User: The target is a proteinase inhibitor from the grass family, Poaceae.

Target sequence: MSGWACNSLGGQCYGKLMWPELLGRKGKEAKDVIEKERADTTVFCVPRDAIVTDDYCCNRVRIYVDGNANGDCGNAKVIAVPKVG

Starting nanobody sequence: AVQLQASGGGFVQPGGSLRLSCAASGFTSSIKMMGWFRQAPGKEREFVSYIETGNDETYYEDSVKGRFTISRDNSKNTVYLQMNSLRAEDTATYYCAAEVYPRSSGLKIARTYWGQGTQVTVSS

This is the structural model for those sequences.
Amino acid sequence: MSGWACNSLGGQCYGKLMWPELLGRKGKEAKDVIEKERADTTVFCVPRDAIVTDDYCCNRVRIYVDGNANGDCGNAKVIAVPKVG
Amino acid sequence: AVQLQASGGGFVQPGGSLRLSCAASGFTSSIKMMGWFRQAPGKEREFVSYIETGNDETYYEDSVKGRFTISRDNSKNTVYLQMNSLRAEDTATYYCAAEVYPRSSGLKIARTYWGQGTQVTVSS
Repeated sequence: MSGWACNSLGGQCYGKLMWPELLGRKGKEAKDVIEKERADTTVFCVPRDAIVTDDYCCNRVRIYVDGNANGDCGNAKVIAVPKVG
Repeated sequence: AVQLQASGGGFVQPGGSLRLSCAASGFTSSIKMMGWFRQAPGKEREFVSYIETGNDETYYEDSVKGRFTISRDNSKNTVYLQMNSLRAEDTATYYCAAEVYPRSSGLKIARTYWGQGTQVTVSS
């Protein structure tokens, strides 16, 4: 996402911060839910075993999936609880 | 070897109580979140309750709020689910889950581990 920048808010994020109910759902389905519920976040699809930064961003949700994660997260299964961070 | 051992299931009448336990062993990274999911025959696995280990923040699926309480024992890497006022729709296999984030040099990956499950049957 061009122009995206991490907003840590001093580590205090507000609103819904995790989606345990989406574990095991299709990645695209999960992305659609999160974008609807937290339109202020940018959703990143992350393949299994991908190495990601260990920072904390209130405007980011990573969806970990077991397959191709480009773009809309596809039909890949969500393999970790999606959460803001 | 990483293991999550769930126990405490059984048969109970409506209105009864059960307490599930899940003991984690073999983890080399700190567990960041633990919780419970359930799956009834013919249904998809659904979220029940989750606890963050760093701050003990708890999360519950709406239908179990006020009836189920998740807690943990820091010294034993064990999470508990106290289930009160049980209903027939709570009948399911209950699975324990744990999330870890192994870290190296400011980078991390996410891993979720699952236990084998314990059966809860609520029937009059």

All structures and binding effects discussed here are computed, not measured. Is the binder replacement I109->T, numbered sequentially along the chain, predicted to outperform the starting design at binding?

Model: No, they are predicted to perform alike, so the starting design stays. This CDR3 replacement trades a hydrophobic side chain for a smaller, polar one. Neither design can be placed reliably on the target, so no contacts explain the tie.

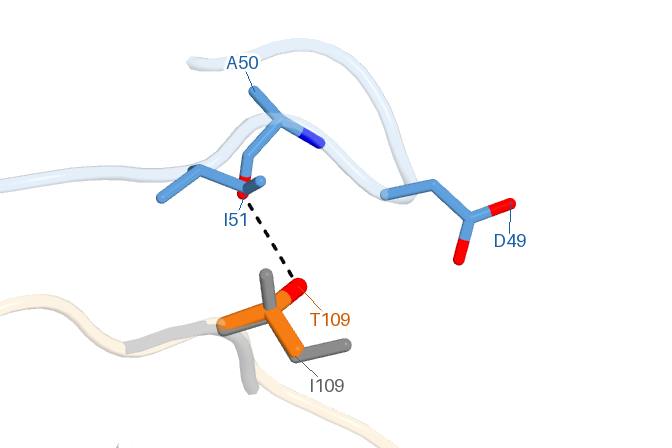
Binder I109->T near target D49, A50 and I51, with the old side chain gray, the new one orange and target residues blue. Throughout, dashed lines are the polar contacts of just the one model drawn; the text goes by what most predictions agree on, which may be fewer bonds.

User: Does L107->A hurt or help predicted binding?

Model: Neither, and the starting design is kept. Alanine removes most of this CDR3 leucine's hydrophobic surface, but the binding arrangement is uncertain with either residue, so the result says little about what the position needs.

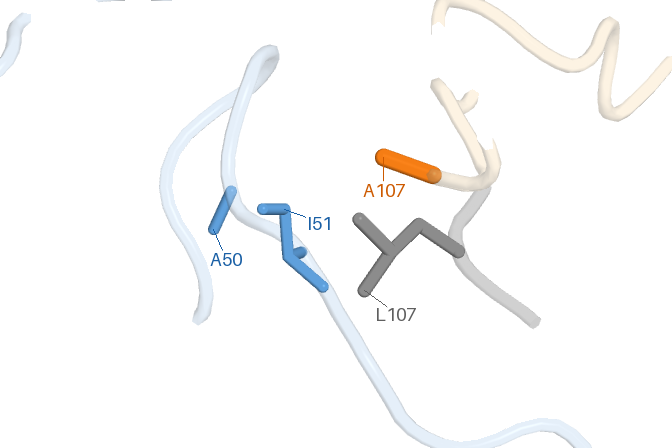
Binder L107->A near target A50 and I51, with the old binder laid onto the new pose.

User: Does the design with Y59->W and T112->S show enhanced predicted affinity?

Model: Yes, predicted affinity is enhanced, making this the best design so far, and both replacements carry forward. The previously ill-defined complex now has a clear arrangement. Binder W59, in CDR2, rests against target M18 and P20, nonpolar partners that suit a broad aromatic ring. Binder S112, in CDR3, hydrogen bonds to the backbone of target I79. Either replacement, or both, could account for the gain.

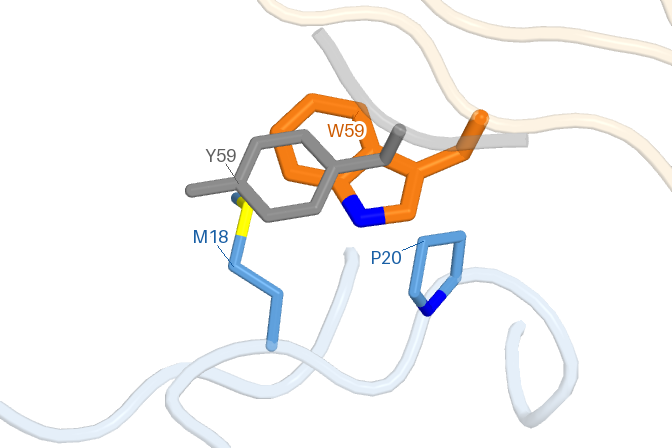
Binder Y59->W beside target M18 and P20.

User: Is E99->D better, worse or a tie against the best design so far?

Model: Far worse in predicted binding, so E99 stays. This CDR3 glutamate lies against target A80 and V81, hydrogen bonds to the V81 backbone and forms a salt bridge with target K83. With aspartate, the model finds no dependable placement. The charge is the same but the side chain is one carbon shorter, so reach may matter in this particular arrangement of the loop.

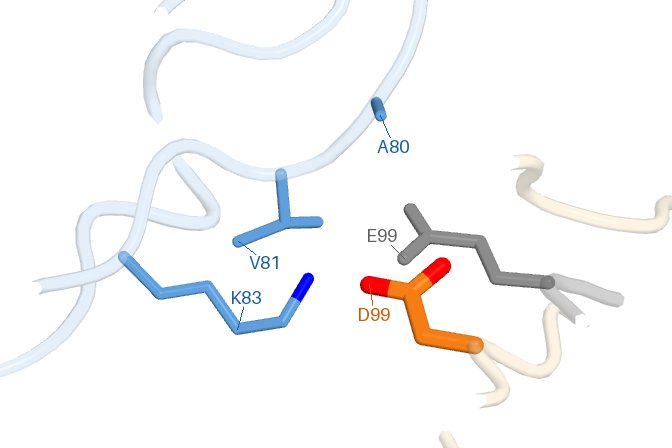
Binder E99->D beside target A80, V81 and K83.

User: Is L107->Y with K108->R expected to outperform the best design so far?

Model: No, it is expected to underperform and is set aside. In CDR3, binder L107 contacts target I51. Binder K108 shares a backbone hydrogen bond with target V52 and lies against V52 and D54, near the positively charged target R62. Both replacements add bulk, which may fit poorly here, but the new complex is too uncertain to show which is responsible.

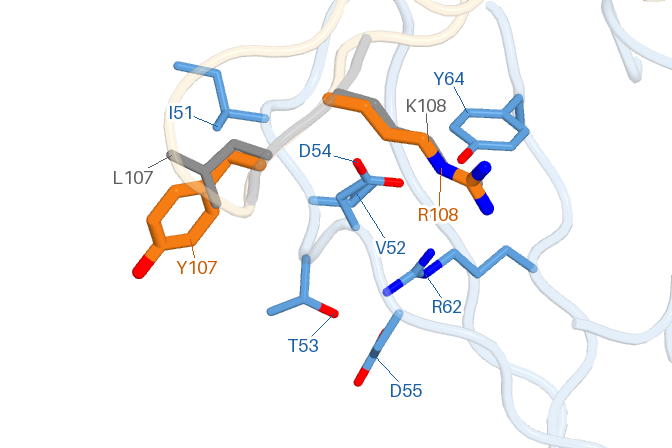
Binder L107->Y and K108->R among target I51, V52, D54 and R62.

User: Does W59->V help or hurt?

Model: It hurts predicted binding, and W59 is retained. The binder's tryptophan covers target M18 and P20, whereas the valine design has no settled position. A short, branched side chain probably cannot span that nonpolar patch as an aromatic ring can.

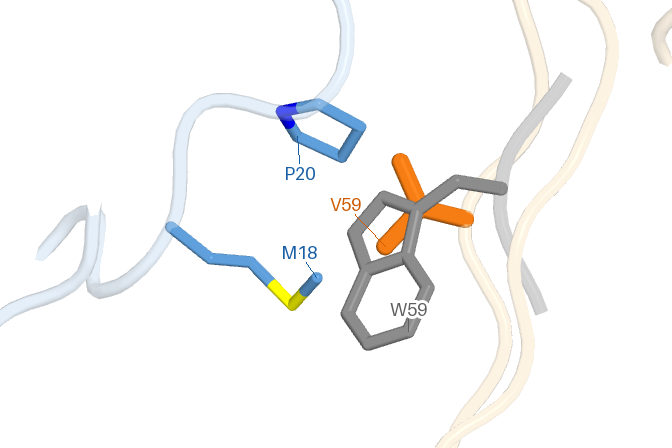
Binder W59->V beside target M18 and P20.

User: Does S112->A enhance computed affinity over the best design so far?

Model: No, computed affinity is diminished, so serine stays. Binder S112 hydrogen bonds to the backbone of target I79, and with alanine the binder's placement becomes unclear. Losing the hydroxyl is a plausible cause, although a hydroxyl alone does not ensure a defined complex, since the starting threonine has one too.

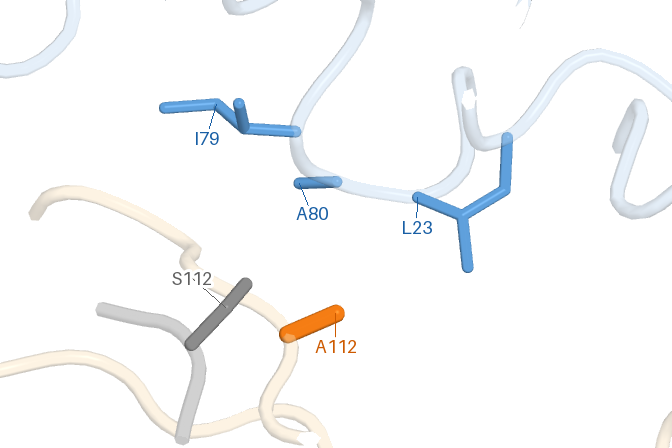
Binder S112->A near target L23, I79 and A80.

User: How would you tag G106->A, L107->I and I109->F together: better, worse or tie?

Model: Worse, by a large predicted margin, and none is kept. Beforehand, binder G106 makes a backbone hydrogen bond with target D54, binder L107 touches target I51, and binder I109 sits against target D49 and I51. Afterwards, no contacts can be trusted. Alanine restricts the backbone, isoleucine moves a branch closer to it and phenylalanine adds bulk, and any of these could disturb this stretch of CDR3.

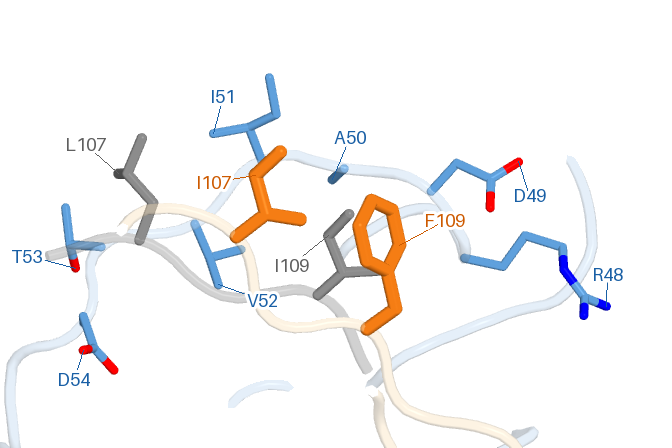
Binder L107->I and I109->F along target R48 to D54, including D49 and I51.

User: Does K32->E outperform the best design so far?

Model: Yes, it is predicted to bind better and becomes the best design so far. Neither lysine nor glutamate at this CDR1 position keeps a consistent contact with the target, so direct contacts do not explain the gain. Reversing the charge might improve longer-range electrostatics, but that is only an inference.

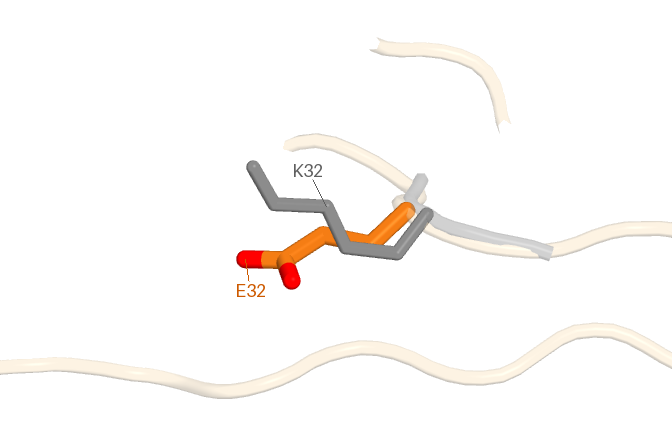
Binder K32->E, with no target residue close enough to be drawn.

User: Do L107->F, R111->K and S112->R together hurt or help?

Model: They hurt predicted binding greatly and are dropped. Binder L107 nestles against target I51 and T53, binder R111 just grazes target D49, and binder S112 bonds to the target I79 backbone. The new design has no reliable binding geometry. Lysine preserves the charge at 111, while phenylalanine and especially arginine demand more room, so crowding is possible, though the effects cannot be separated.

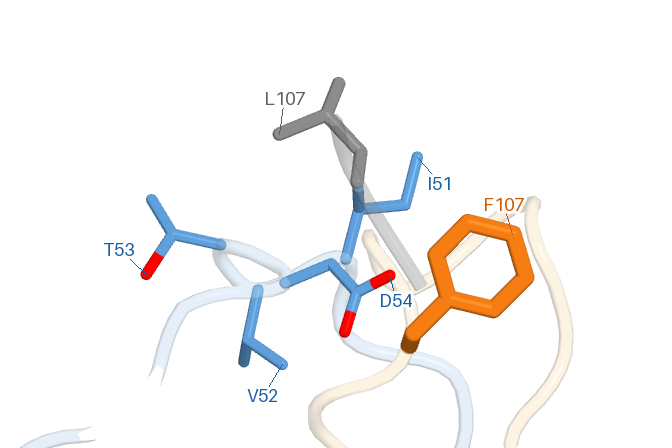
Binder L107->F near target I51, V52, T53 and D54, with the variant laid onto the earlier pose.

User: Is modelled affinity enhanced by R111->L with S112->G?

Model: No, modelled affinity is sharply diminished, and neither is kept. The binder's light touch from R111 to target D49 and its hydrogen bond from S112 to target I79 give way to an unresolved interface. Leucine removes a positive charge near an acidic residue, while glycine removes a hydroxyl and loosens the backbone. Either could contribute.

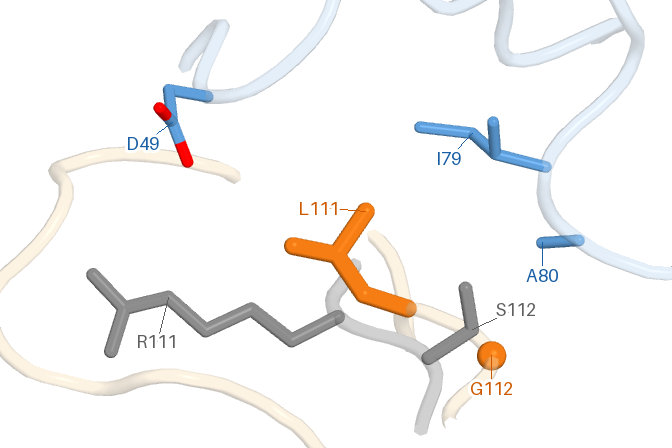
Binder R111->L and S112->G near target D49, I79 and A80, with the variant laid onto the earlier pose.

User: Better, worse or tie for Y50->H with Y101->G?

Model: Much worse, by prediction, so both tyrosines stay. Binder Y50, in CDR2, presses against target M18 and V81, and binder Y101, in CDR3, hydrogen bonds to target K83. Histidine offers a smaller, more polar ring to a hydrophobic patch, and glycine removes the side chain altogether. The model cannot place this design with confidence, and the loss cannot be assigned to one replacement.

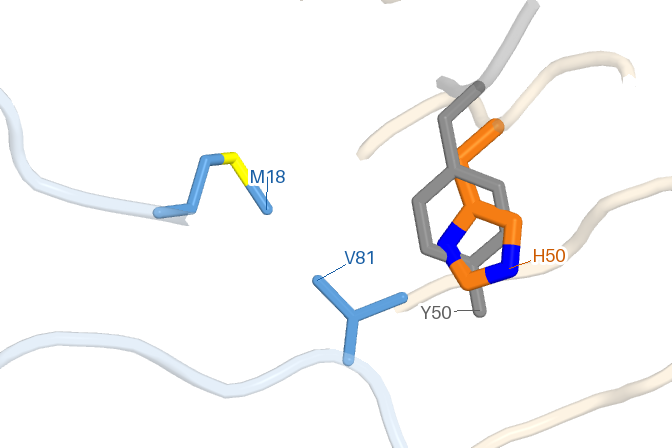
Binder Y50->H beside target M18 and V81.

User: Does the combination of W59->Y, E99->D and K108->S outperform the best design so far?

Model: Yes, it outperforms in predicted binding, and all three carry forward in the new best design so far. Binder Y59 contacts target M18, as the tryptophan does. Binder D99 keeps the hydrogen bond to the target V81 backbone and rests against V81, but gives up glutamate's contact with target A80 and salt bridge with target K83. Binder S108 only brushes target R48. It loses lysine's backbone bond to target V52 and salt bridge with target D54, but also removes a positive charge from beside target R62.

The binder shifts as well. Its E32 now pairs with target K83, and its Y101 trades a hydrogen bond to K83 for packing against target Y64 and A80. Binder G106 and L107 let go of target D54 and I51, respectively. With E32 serving K83, the shorter aspartate may be affordable here despite its earlier cost, although no single replacement can take the credit.

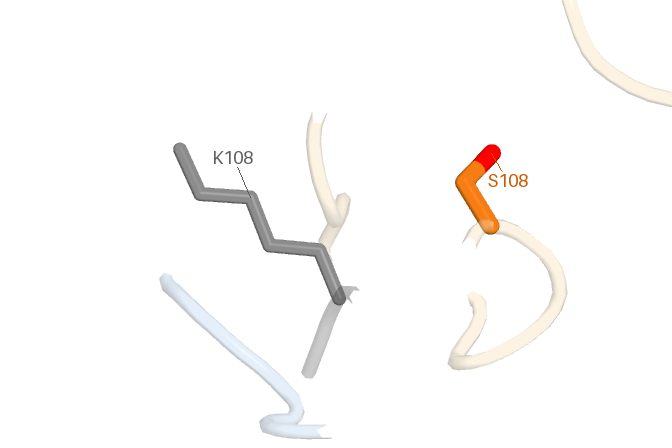
Binder K108->S, with the old binder laid onto the new pose and no target residue close enough to be drawn.

User: Does Y101->F with S104->I hurt or help?

Model: It hurts predicted binding badly and is not kept. Binder Y101 fits among target Y64, A80, V81 and K83 and hydrogen bonds to the V81 backbone. Binder S104, also in CDR3, bonds through its backbone to target V52 and D54, and through its side chain to D54. Both replacements remove a hydroxyl, and isoleucine adds nonpolar bulk beside an acid. Lost hydrogen bonding is a reasonable guess, but the resulting complex is too uncertain to confirm it.

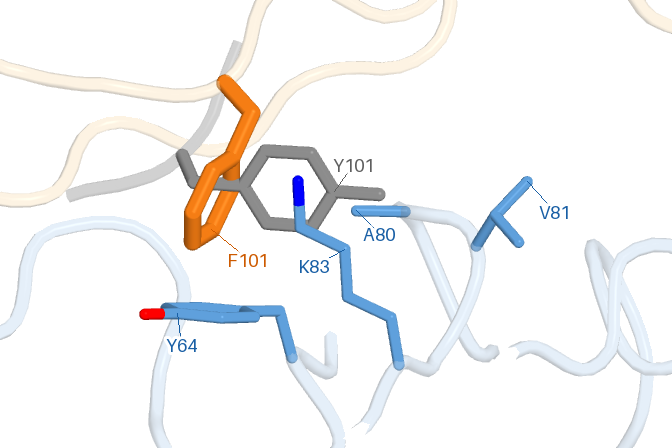
Binder Y101->F among target Y64, A80, V81 and K83.

User: Do P102->F and G106->W give enhanced predicted affinity?

Model: No, predicted affinity is greatly diminished, so the best design so far stands. Binder P102 leans on the ring of target Y64, while binder G106 has only glancing contact with target I51. No clear binding mode remains after the change. Proline and glycine both shape loops, so large aromatics in their place may distort CDR3 or simply lack room.

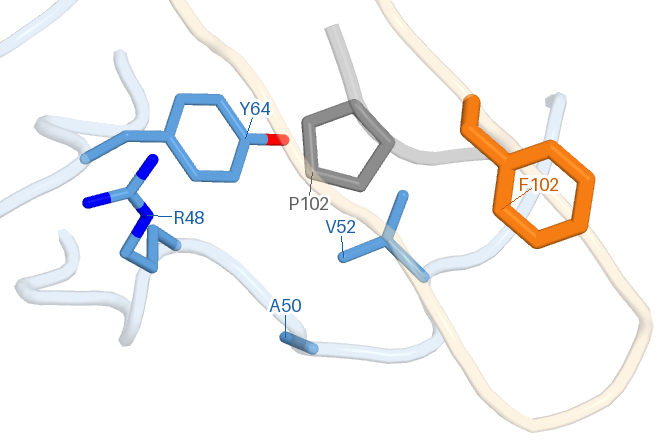
Binder P102->F near target R48, A50, V52 and Y64, with the variant laid onto the earlier pose.

User: Which tag fits Y101->W, I109->F and R111->Y: better, worse or tie?

Model: Worse, with a large computed loss, and all three are discarded. Binder Y101 occupies the site around target Y64 and V81, binder I109 contacts target R48 and D49, and binder R111 sits near the like-charged R48. Tyrosine at 111 should remove that repulsion, but any benefit may be outweighed by the larger rings at 101 and 109. Without a trustworthy model of the new complex, the cause stays open.

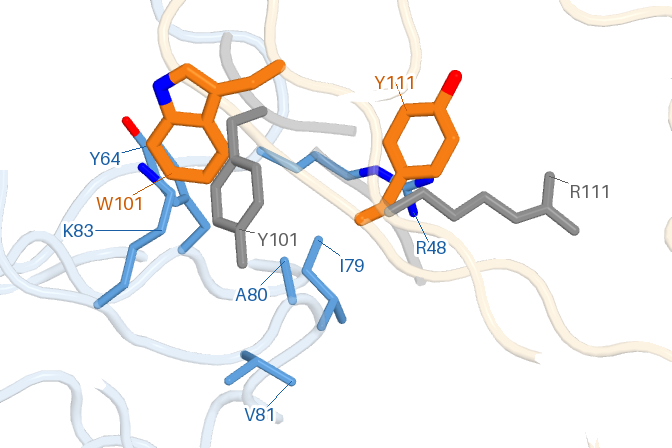
Binder Y101->W and R111->Y near target R48, Y64, V81 and K83, with the variant laid onto the earlier pose.

User: Is D99->G with P102->L predicted to outperform the best design so far?

Model: No, it is predicted to underperform by a wide margin, and neither carries forward. Binder D99 touches target V81 and bonds to its backbone, while binder P102 meets target Y64. The altered binder has no well-defined place on the target. Glycine removes a hydrogen-bonding side chain and leucine releases proline's constraint, so together they may leave CDR3 too flexible.

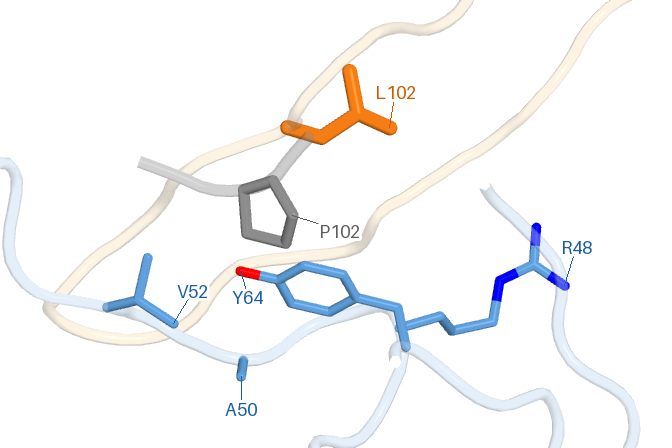
Binder P102->L near target R48, A50, V52 and Y64, with the variant laid onto the earlier pose.

User: Does M33->W help or hurt?

Model: It hurts modelled binding severely, so methionine stays. Binder M33, in CDR1, lies against target M18 and K83, whereas the tryptophan design cannot be positioned reliably. A slender, flexible methionine can adapt to those neighbors, and a rigid double ring is probably too bulky.

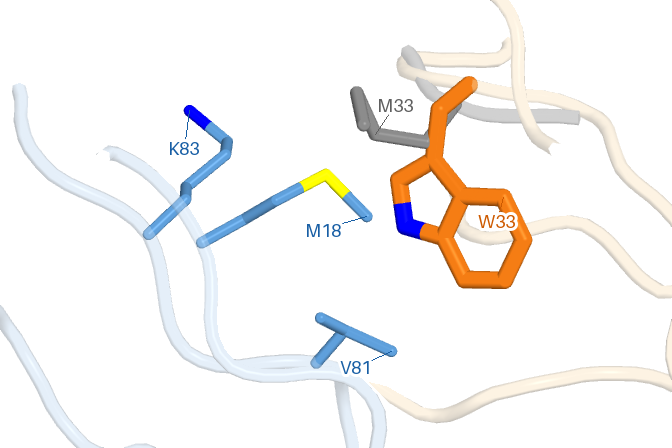
Binder M33->W near target M18, V81 and K83, with the variant laid onto the earlier pose.

User: Does S112->W show enhanced affinity in the predictions?

Model: No, predicted affinity is much diminished, and serine is retained. Binder S112 now tucks against target L23 and shares a backbone hydrogen bond with target I79. With tryptophan, the interface is unresolved. Tryptophan could make the same backbone bond in principle, but its size probably keeps the chains from approaching closely enough.

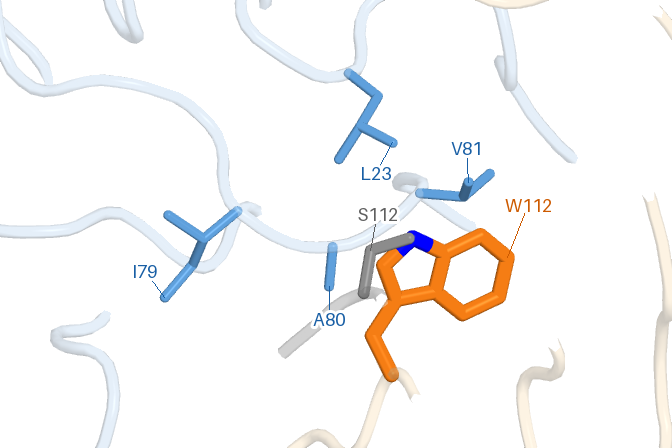
Binder S112->W near target L23, I79, A80 and V81.

User: Which design is best overall?

Model: It is the one carrying K32->E, E99->D, K108->S and T112->S, with position 59 back at its starting tyrosine. It is predicted to bind far better than the starting design, with moderate confidence in the modelled interface.

Its sequence is: AVQLQASGGGFVQPGGSLRLSCAASGFTSSIEMMGWFRQAPGKEREFVSYIETGNDETYYEDSVKGRFTISRDNSKNTVYLQMNSLRAEDTATYYCAADVYPRSSGLSIARSYWGQGTQVTVSS

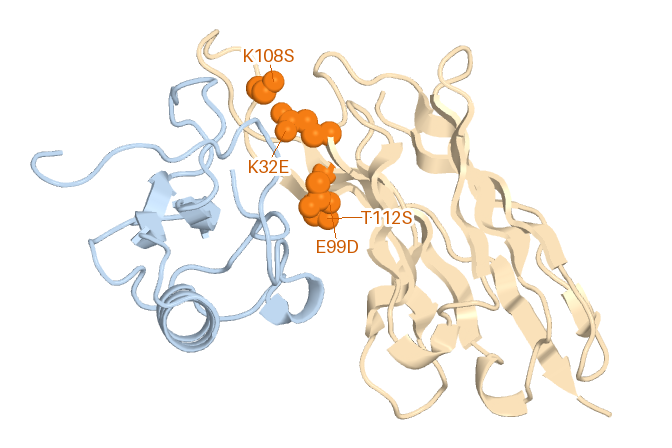
The whole final complex, with the target pale blue, the binder pale orange and side chains that differ from the start as orange spheres.

User: What does this target want from a binder?

Model: The predictions favor a CDR3 that hydrogen bonds to the target's exposed backbone: binder D99 and Y101 to target V81, binder S104 to target V52, binder A110 to target R48 and binder S112 to target I79. Serine is preferred at 112 over both alanine and tryptophan. Tyrosine at 101 and proline at 102 suit the surface around target Y64, and a small polar residue suits 104, though the evidence for these comes from combined replacements.

Around target M18, the models favor hydrophobic cover from a flexible binder M33 and aromatic F47, Y50 and Y59, while binder W114 covers target L23. Charges pair binder E32 with target K83 and binder R103 with target D54. The preferred acid at binder position 99 depends on the surrounding design.

The predictions argue against tryptophan at binder positions 33 or 112, valine at 59, and combinations that load CDR3 with larger aromatics or turn its hydrogen-bonding residues into glycine.